Designing a nanobody against an excisionase family DNA-binding protein

The target is an excisionase family DNA-binding protein from Actinomycetes.

Target sequence: MNERYLSVVQVAELLGTTVRFPRRLVEERRITYVKVGRHVRIPESAVYAFIAANTFEPRRRGLVAA

Starting nanobody, numbered sequentially along the chain: DVQLVESGGGLVQPGGSLRLSCAASGFTDDDYTDGWFRQAPGKEREFIGTIRSTGGTTWYAVSEKGRFTISRDNSKNTLYLQMNSLRPEDTAVYYCARLVHRGGRIDGVYWGQGTLVTVSS

A model of the two together, with the target as the first chain:
Amino acid sequence: MNERYLSVVQVAELLGTTVRFPRRLVEERRITYVKVGRHVRIPESAVYAFIAANTFEPRRRGLVAA
Amino acid sequence: DVQLVESGGGLVQPGGSLRLSCAASGFTDDDYTDGWFRQAPGKEREFIGTIRSTGGTTWYAVSEKGRFTISRDNSKNTLYLQMNSLRPEDTAVYYCARLVHRGGRIDGVYWGQGTLVTVSS
């Protein structure tokens, strides 16, 4: 398994948020993480799972005409 | 109604290039991050890269380094993925997504329907 781990700063860059946002996700246990020494590391799969869990249903019901 | 529509997928030979487009409509927010993802049959959806709405700052998954480029045309509200040196393992459905921000948080995630890219001789 060749899963990549990201720092909190890297997750913020990926998501386009402030660093405070993923830091709070870790503090509130809303995203899977591990510690490597003193550093928080977040598996890439956990970032995708967070994105998926916060997905709104597409608002395109009026476009399904065919 | 908000909508993301991918286009530009198709059949391409190994070593070829393809440019995908993702047209956004109906969004009123000006603070967001757009991204490209892909999912091969039987595999988990994987991350390709993101681009911020302001400044155009990009972030790429390490595995896509050097072959894929994300860009946007603000005048057309369209996001692009330029794919070069394509390989059979790049075969997947490609999705764009918009991560809408509010107060520095992710307020919601919207996905397109996907466009199929097949890399085969």

All structures and binding effects described here are computed predictions rather than experimental measurements.

1. The first mutant carries D107P in the binder's CDR3 loop, where the aspartate only grazes target F56. Provided this substitution is present, the binder's hold is predicted to loosen greatly. No reliable bound arrangement emerges. Since D107 contributes so little contact, the likely cause is that proline restricts the backbone and disturbs the loop's shape. The starting design remains the parent sequence.

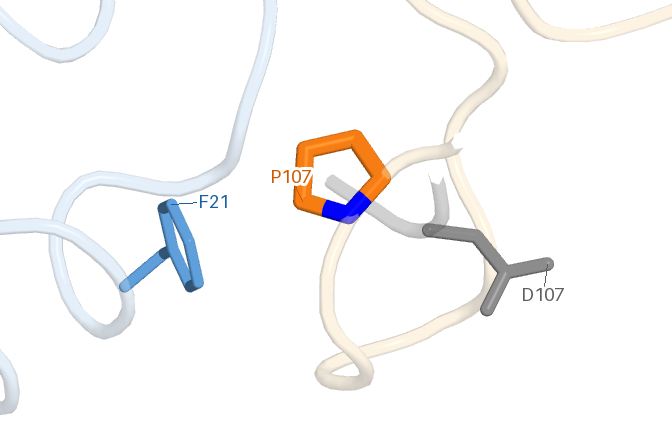
D107P overlaid on the parent's pose near target F21, with the old side chain gray, the new one orange and target residues blue. Dashes in these pictures mark polar contacts in a single prediction; the text follows the consensus of the predictions, so the two can differ.

2. T33F replaces a CDR1 threonine that rests against target L15 and hydrogen-bonds to its backbone. Where this substitution is made, predicted affinity falls steeply, and it is discarded. The binder cannot be placed with confidence. Phenylalanine lacks the hydroxyl for that bond and is probably too bulky to sit so near the target's main chain.

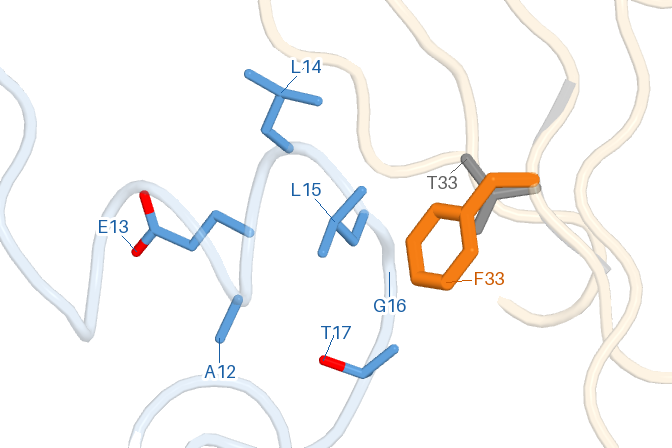
T33F overlaid on the parent's pose, beside target residues A12 through T17.

3. T50I and R52K change CDR2, where T50 touches target L14 and hydrogen-bonds to its backbone, while R52 lies against target G16. If both are introduced, the target is expected to find the binder a looser partner, so neither is kept. The modelled complex is uncertain. Losing the threonine hydroxyl could be responsible, as could losing arginine's flat guanidinium group.

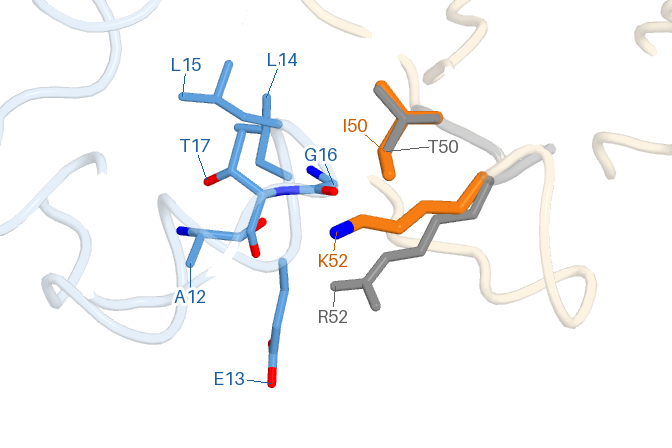
T50I and R52K overlaid on the parent's pose, near target L14, L15 and G16.

4. H101V and G104I alter CDR3. H101 contacts target G16 and hydrogen-bonds to the backbone of L15 and G16, while G104 skims target T17, T18 and F21. With this pair, the modelled association seems to deteriorate, and the parent sequence stands. No dependable pose is found. Valine cannot form histidine's hydrogen bonds, and isoleucine may hinder a turn that glycine allows.

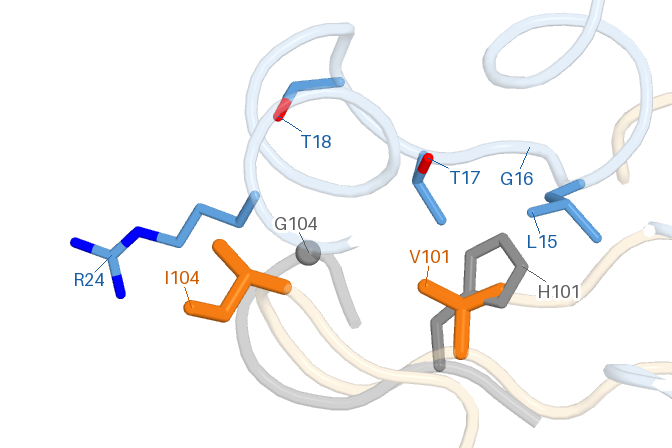
H101V and G104I with target residues L15 through T18 and R24.

5. W59Y exchanges a CDR2 tryptophan that covers target L6, E13 and L14. The substitution makes predicted binding essentially no different, and the parent sequence keeps W59. Tyrosine still reaches target L6 and L14 but gives up E13, suggesting that a smaller aromatic ring supplies most of the useful packing.

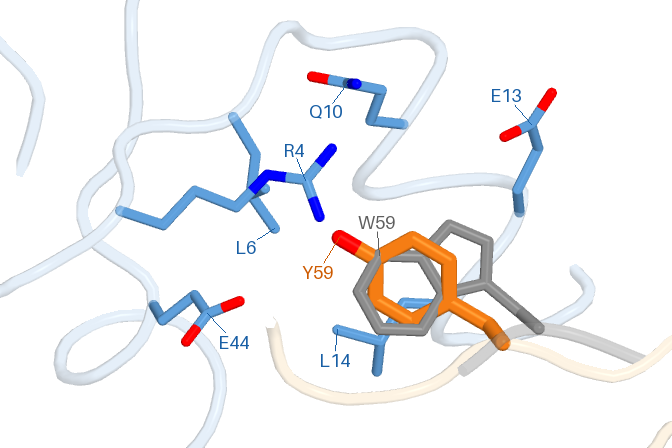
W59Y among target residues including L6, E13 and L14.

6. I106L and V109T are both in CDR3. I106 sits against target T17 and F21, while V109 contacts target I51 and N54 and pairs its backbone with those of N54 and F56. Provided both are present, the binder's hold is predicted to tighten, and this mutant becomes the parent sequence. L106 now meets target F21 and F50, and T109 retains the I51 contact and backbone pairing. Elsewhere, binder F47 gains target Y48, binder V100 gains target F56, and the backbone of binder G104 bonds to target T18. Leucine may fit the aromatic patch better while threonine preserves valine's branched shape, but their contributions cannot be separated.

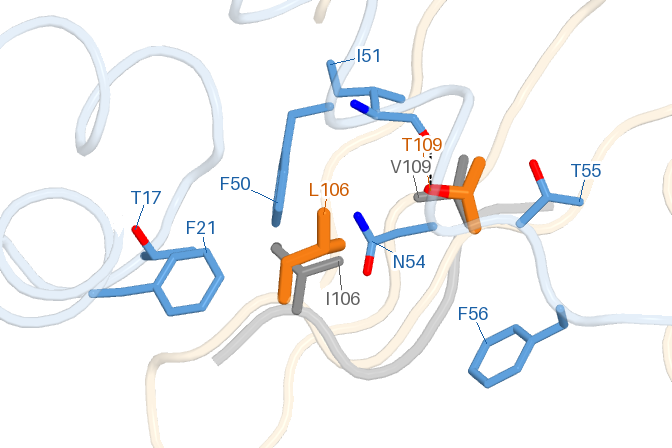
I106L and V109T with target residues including F21, F50, I51 and N54.

7. V100I and G108H enlarge two CDR3 residues. V100 leans on target F56, and G108 lightly brushes target N54 and F56. Where these substitutions are made, computed affinity slips, and both are dropped. H108 settles against target F56, but binder I100 and D107 lose contact with that ring, while the backbone of binder Y60 gains a bond to target R4. Crowding around target F56 is possible, although the contacts identify no clear cause.

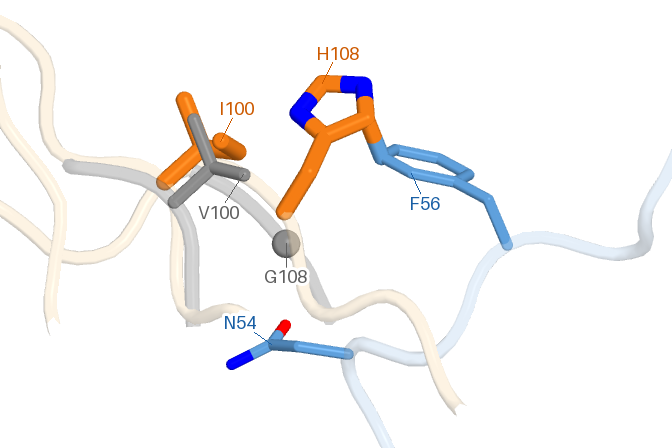
V100I and G108H beside target N54 and F56.

8. V100L changes only the valine that leans on target F56. If it is engineered into the binder, the target is expected to find a largely unchanged partner, and V100 stays. Leucine makes no lasting target contact, binder D107 leaves target F56, and binder H101 loses its bond to target G16. These interactions therefore appear individually dispensable.

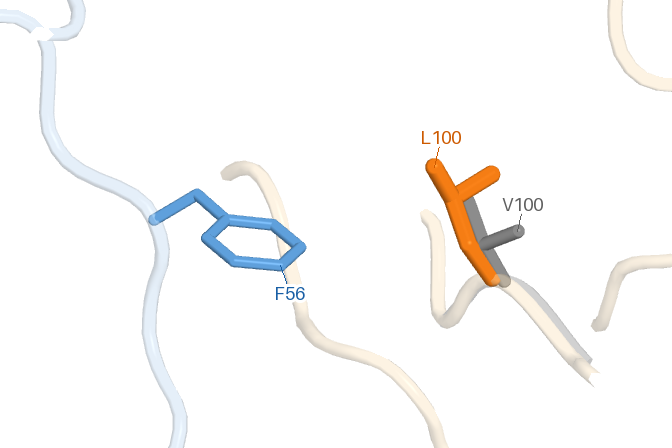
V100L beside target F56.

9. T109L replaces the threonine that touches target I51 and shares backbone hydrogen bonds with target N54 and F56. With leucine here, the modelled association seems to deteriorate severely, so T109 is retained. No trustworthy pose remains. Valine and threonine are compact and branch at the beta carbon, which favors an extended backbone; the longer leucine may crowd the site and disrupt the pairing.

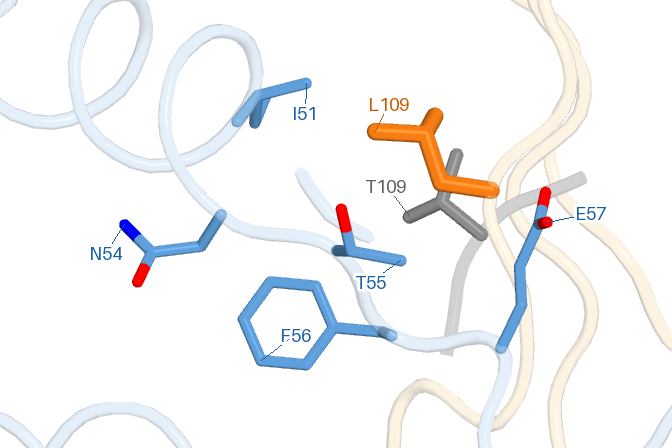
T109L with target I51 and residues N54 through E57.

10. H101Y and T109M replace the histidine bonded to target L15 and G16 and the threonine beside target I51. Together they make predicted binding much weaker, and neither is carried forward. The binder's position is unresolved. Methionine, like leucine, may be too long for position 109, so the result says little about tyrosine alone.

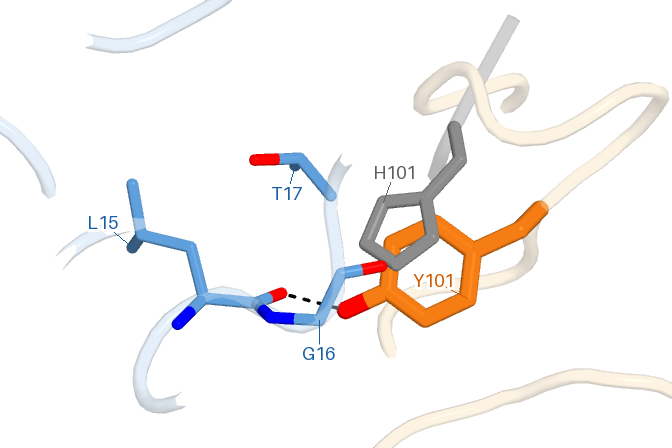
H101Y beside target L15, G16 and T17.

11. H101W and R105D change that same histidine, still bonded to target L15 and G16, and a CDR3 arginine lying against target F21. Provided both are present, the binder's grip is expected to tighten, and this mutant becomes the parent sequence. W101 trades the hydrogen bonds for packing against target L15, T17 and F21. D105 keeps the F21 contact and forms salt bridges with target R24 and R30. Among other adjustments, binder R52 bonds to the backbone of target G16, and binder G104 switches its backbone bond from target T18 to R24. Both the broader ring and the replacement of a positive charge near two arginines plausibly help, though neither is tested alone.

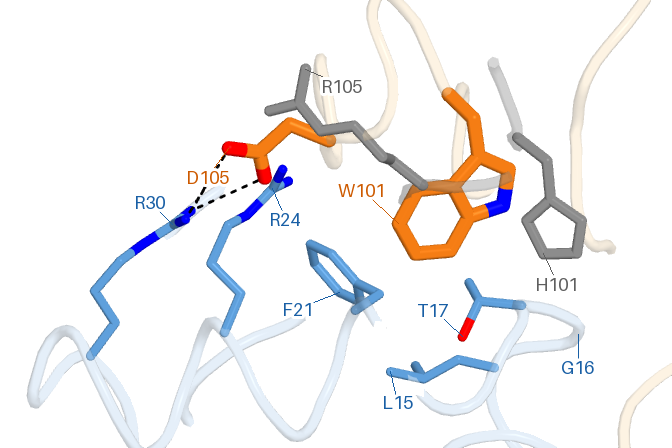
H101W and R105D with target residues including L15, F21, R24 and R30.

12. W59S and W101P remove two binder tryptophans, the first touching target E13 and L14, the second target L15, T17 and F21. Where both are made, predicted affinity drops sharply, and the parent sequence is unchanged. S59 scarcely reaches E13 and L14, and P101 only grazes target G16. Binder T33 also loses its contact and bond with target L15. New contacts elsewhere, including a bond from binder R45 to target Y48, apparently cannot replace the surface the rings covered.

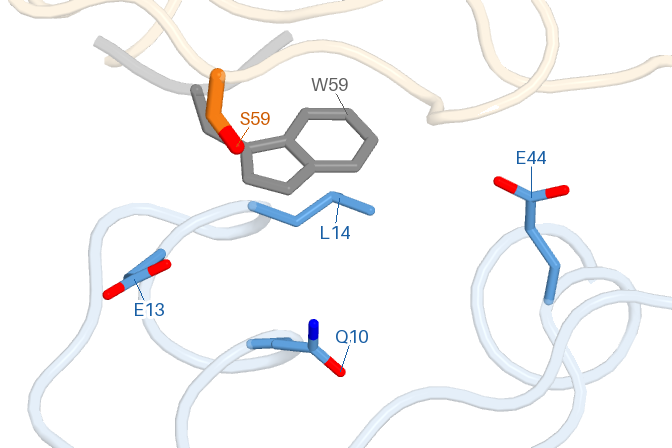
W59S with target Q10, E13, L14 and E44.

13. R52Y and D105L replace the arginine bonded to the backbone of target G16 and the aspartate that touches target F21 and pairs with R24 and R30. If both are introduced, the target is predicted to find the binder a far looser partner, so both are rejected. No convincing complex is obtained. Leucine cannot form the salt bridges, and tyrosine may fit poorly against G16; either could account for the decline.

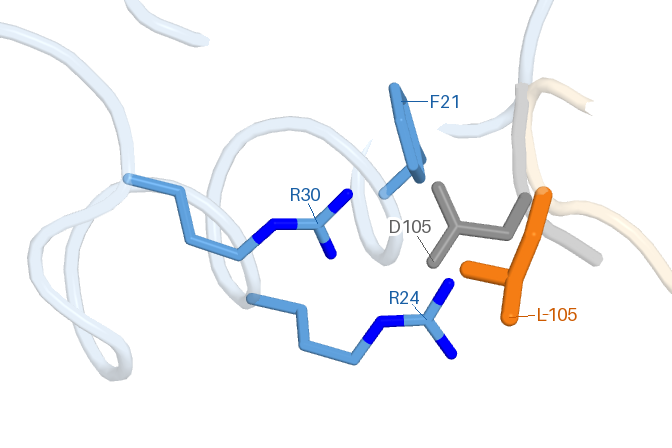
D105L overlaid on the parent's pose, near target F21, R24 and R30.

14. G108K adds a long side chain where the binder's glycine only brushes target N54 and F56. With this substitution, the modelled association seems to improve, and K108 joins the parent sequence. Lysine lies against target F56, probably using its flexible hydrocarbon stem to cover the ring. Histidine also reaches F56 in mutant 7, so contact alone does not ensure a gain; side-chain shape or the accompanying V100I may explain the difference.

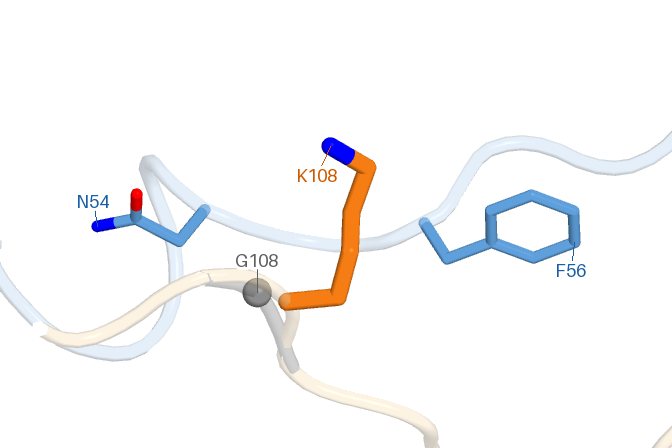
G108K beside target N54 and F56.

15. W101R and D107I replace the tryptophan spanning target L15, T17 and F21 and an aspartate that now just reaches target N54. The pair makes computed binding much weaker and is discarded. R101 touches target G16 and T17 and bonds to the backbone of L15 and G16, while I107 skims target F56. The binder shifts, separating its R45 from target Y48 and its F47 from target V47 and I51. The restored hydrogen bonds seem not to offset the lost packing, although removing D107 may also disturb the loop.

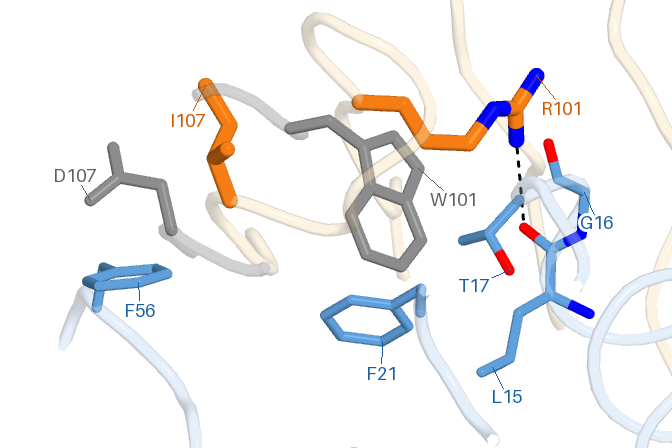
W101R and D107I with target L15, G16, T17, F21 and F56.

16. G104V and L106S replace the glycine whose backbone bonds to target R24 and the leucine now resting on target F50 and N54. Provided both are present, the binder's hold is predicted to loosen greatly, and neither is adopted. The bound geometry is uncertain. Serine offers little hydrophobic surface, and valine, like isoleucine in mutant 4, may strain the loop at position 104.

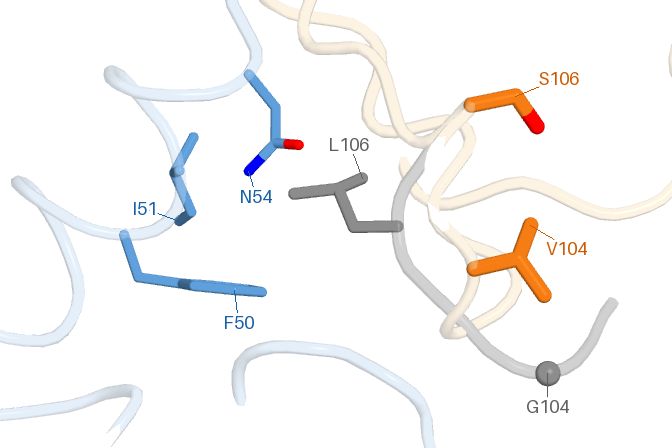
G104V and L106S overlaid on the parent's pose, near target F50, I51 and N54.

The best design is mutant 14, which carries H101W, R105D, I106L, G108K and V109T and is predicted to bind far better than the starting nanobody.

Final sequence: DVQLVESGGGLVQPGGSLRLSCAASGFTDDDYTDGWFRQAPGKEREFIGTIRSTGGTTWYAVSEKGRFTISRDNSKNTLYLQMNSLRPEDTAVYYCARLVWRGGDLDKTYWGQGTLVTVSS

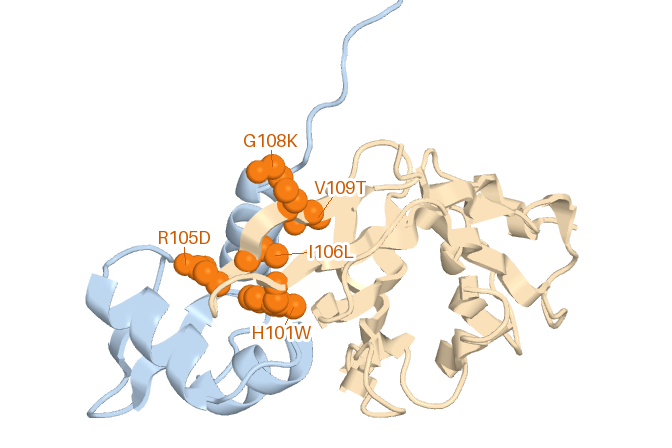
The final complex, with the target pale blue, the binder pale orange and the side chains changed from the start shown as orange spheres.

The predictions favor a binder that covers the target's hydrophobic surface while bonding to its exposed backbone. Around target L14 through F21, they favor small hydroxyl-bearing threonines at binder positions 33 and 50, arginine at 52, an aromatic ring at 59 and tryptophan at 101. Aspartate at 105 complements target R24 and R30. Along target F50 through F56, they favor leucine at binder position 106, lysine at 108 and a compact, beta-branched residue at 109. Binder F37, R45, F47, L99, Y110 and W111 complete the modelled interface around target Y48, I51 and F56, but remain untested.

The clearest things to avoid are a bulky ring at 33, proline at 107 and a longer side chain at 109. On the less direct evidence of paired substitutions, the predictions also disfavor replacing glycine 104 with a branched residue, stripping hydrophobic bulk from 59, 101 or 106, and giving up the negative charge at 105.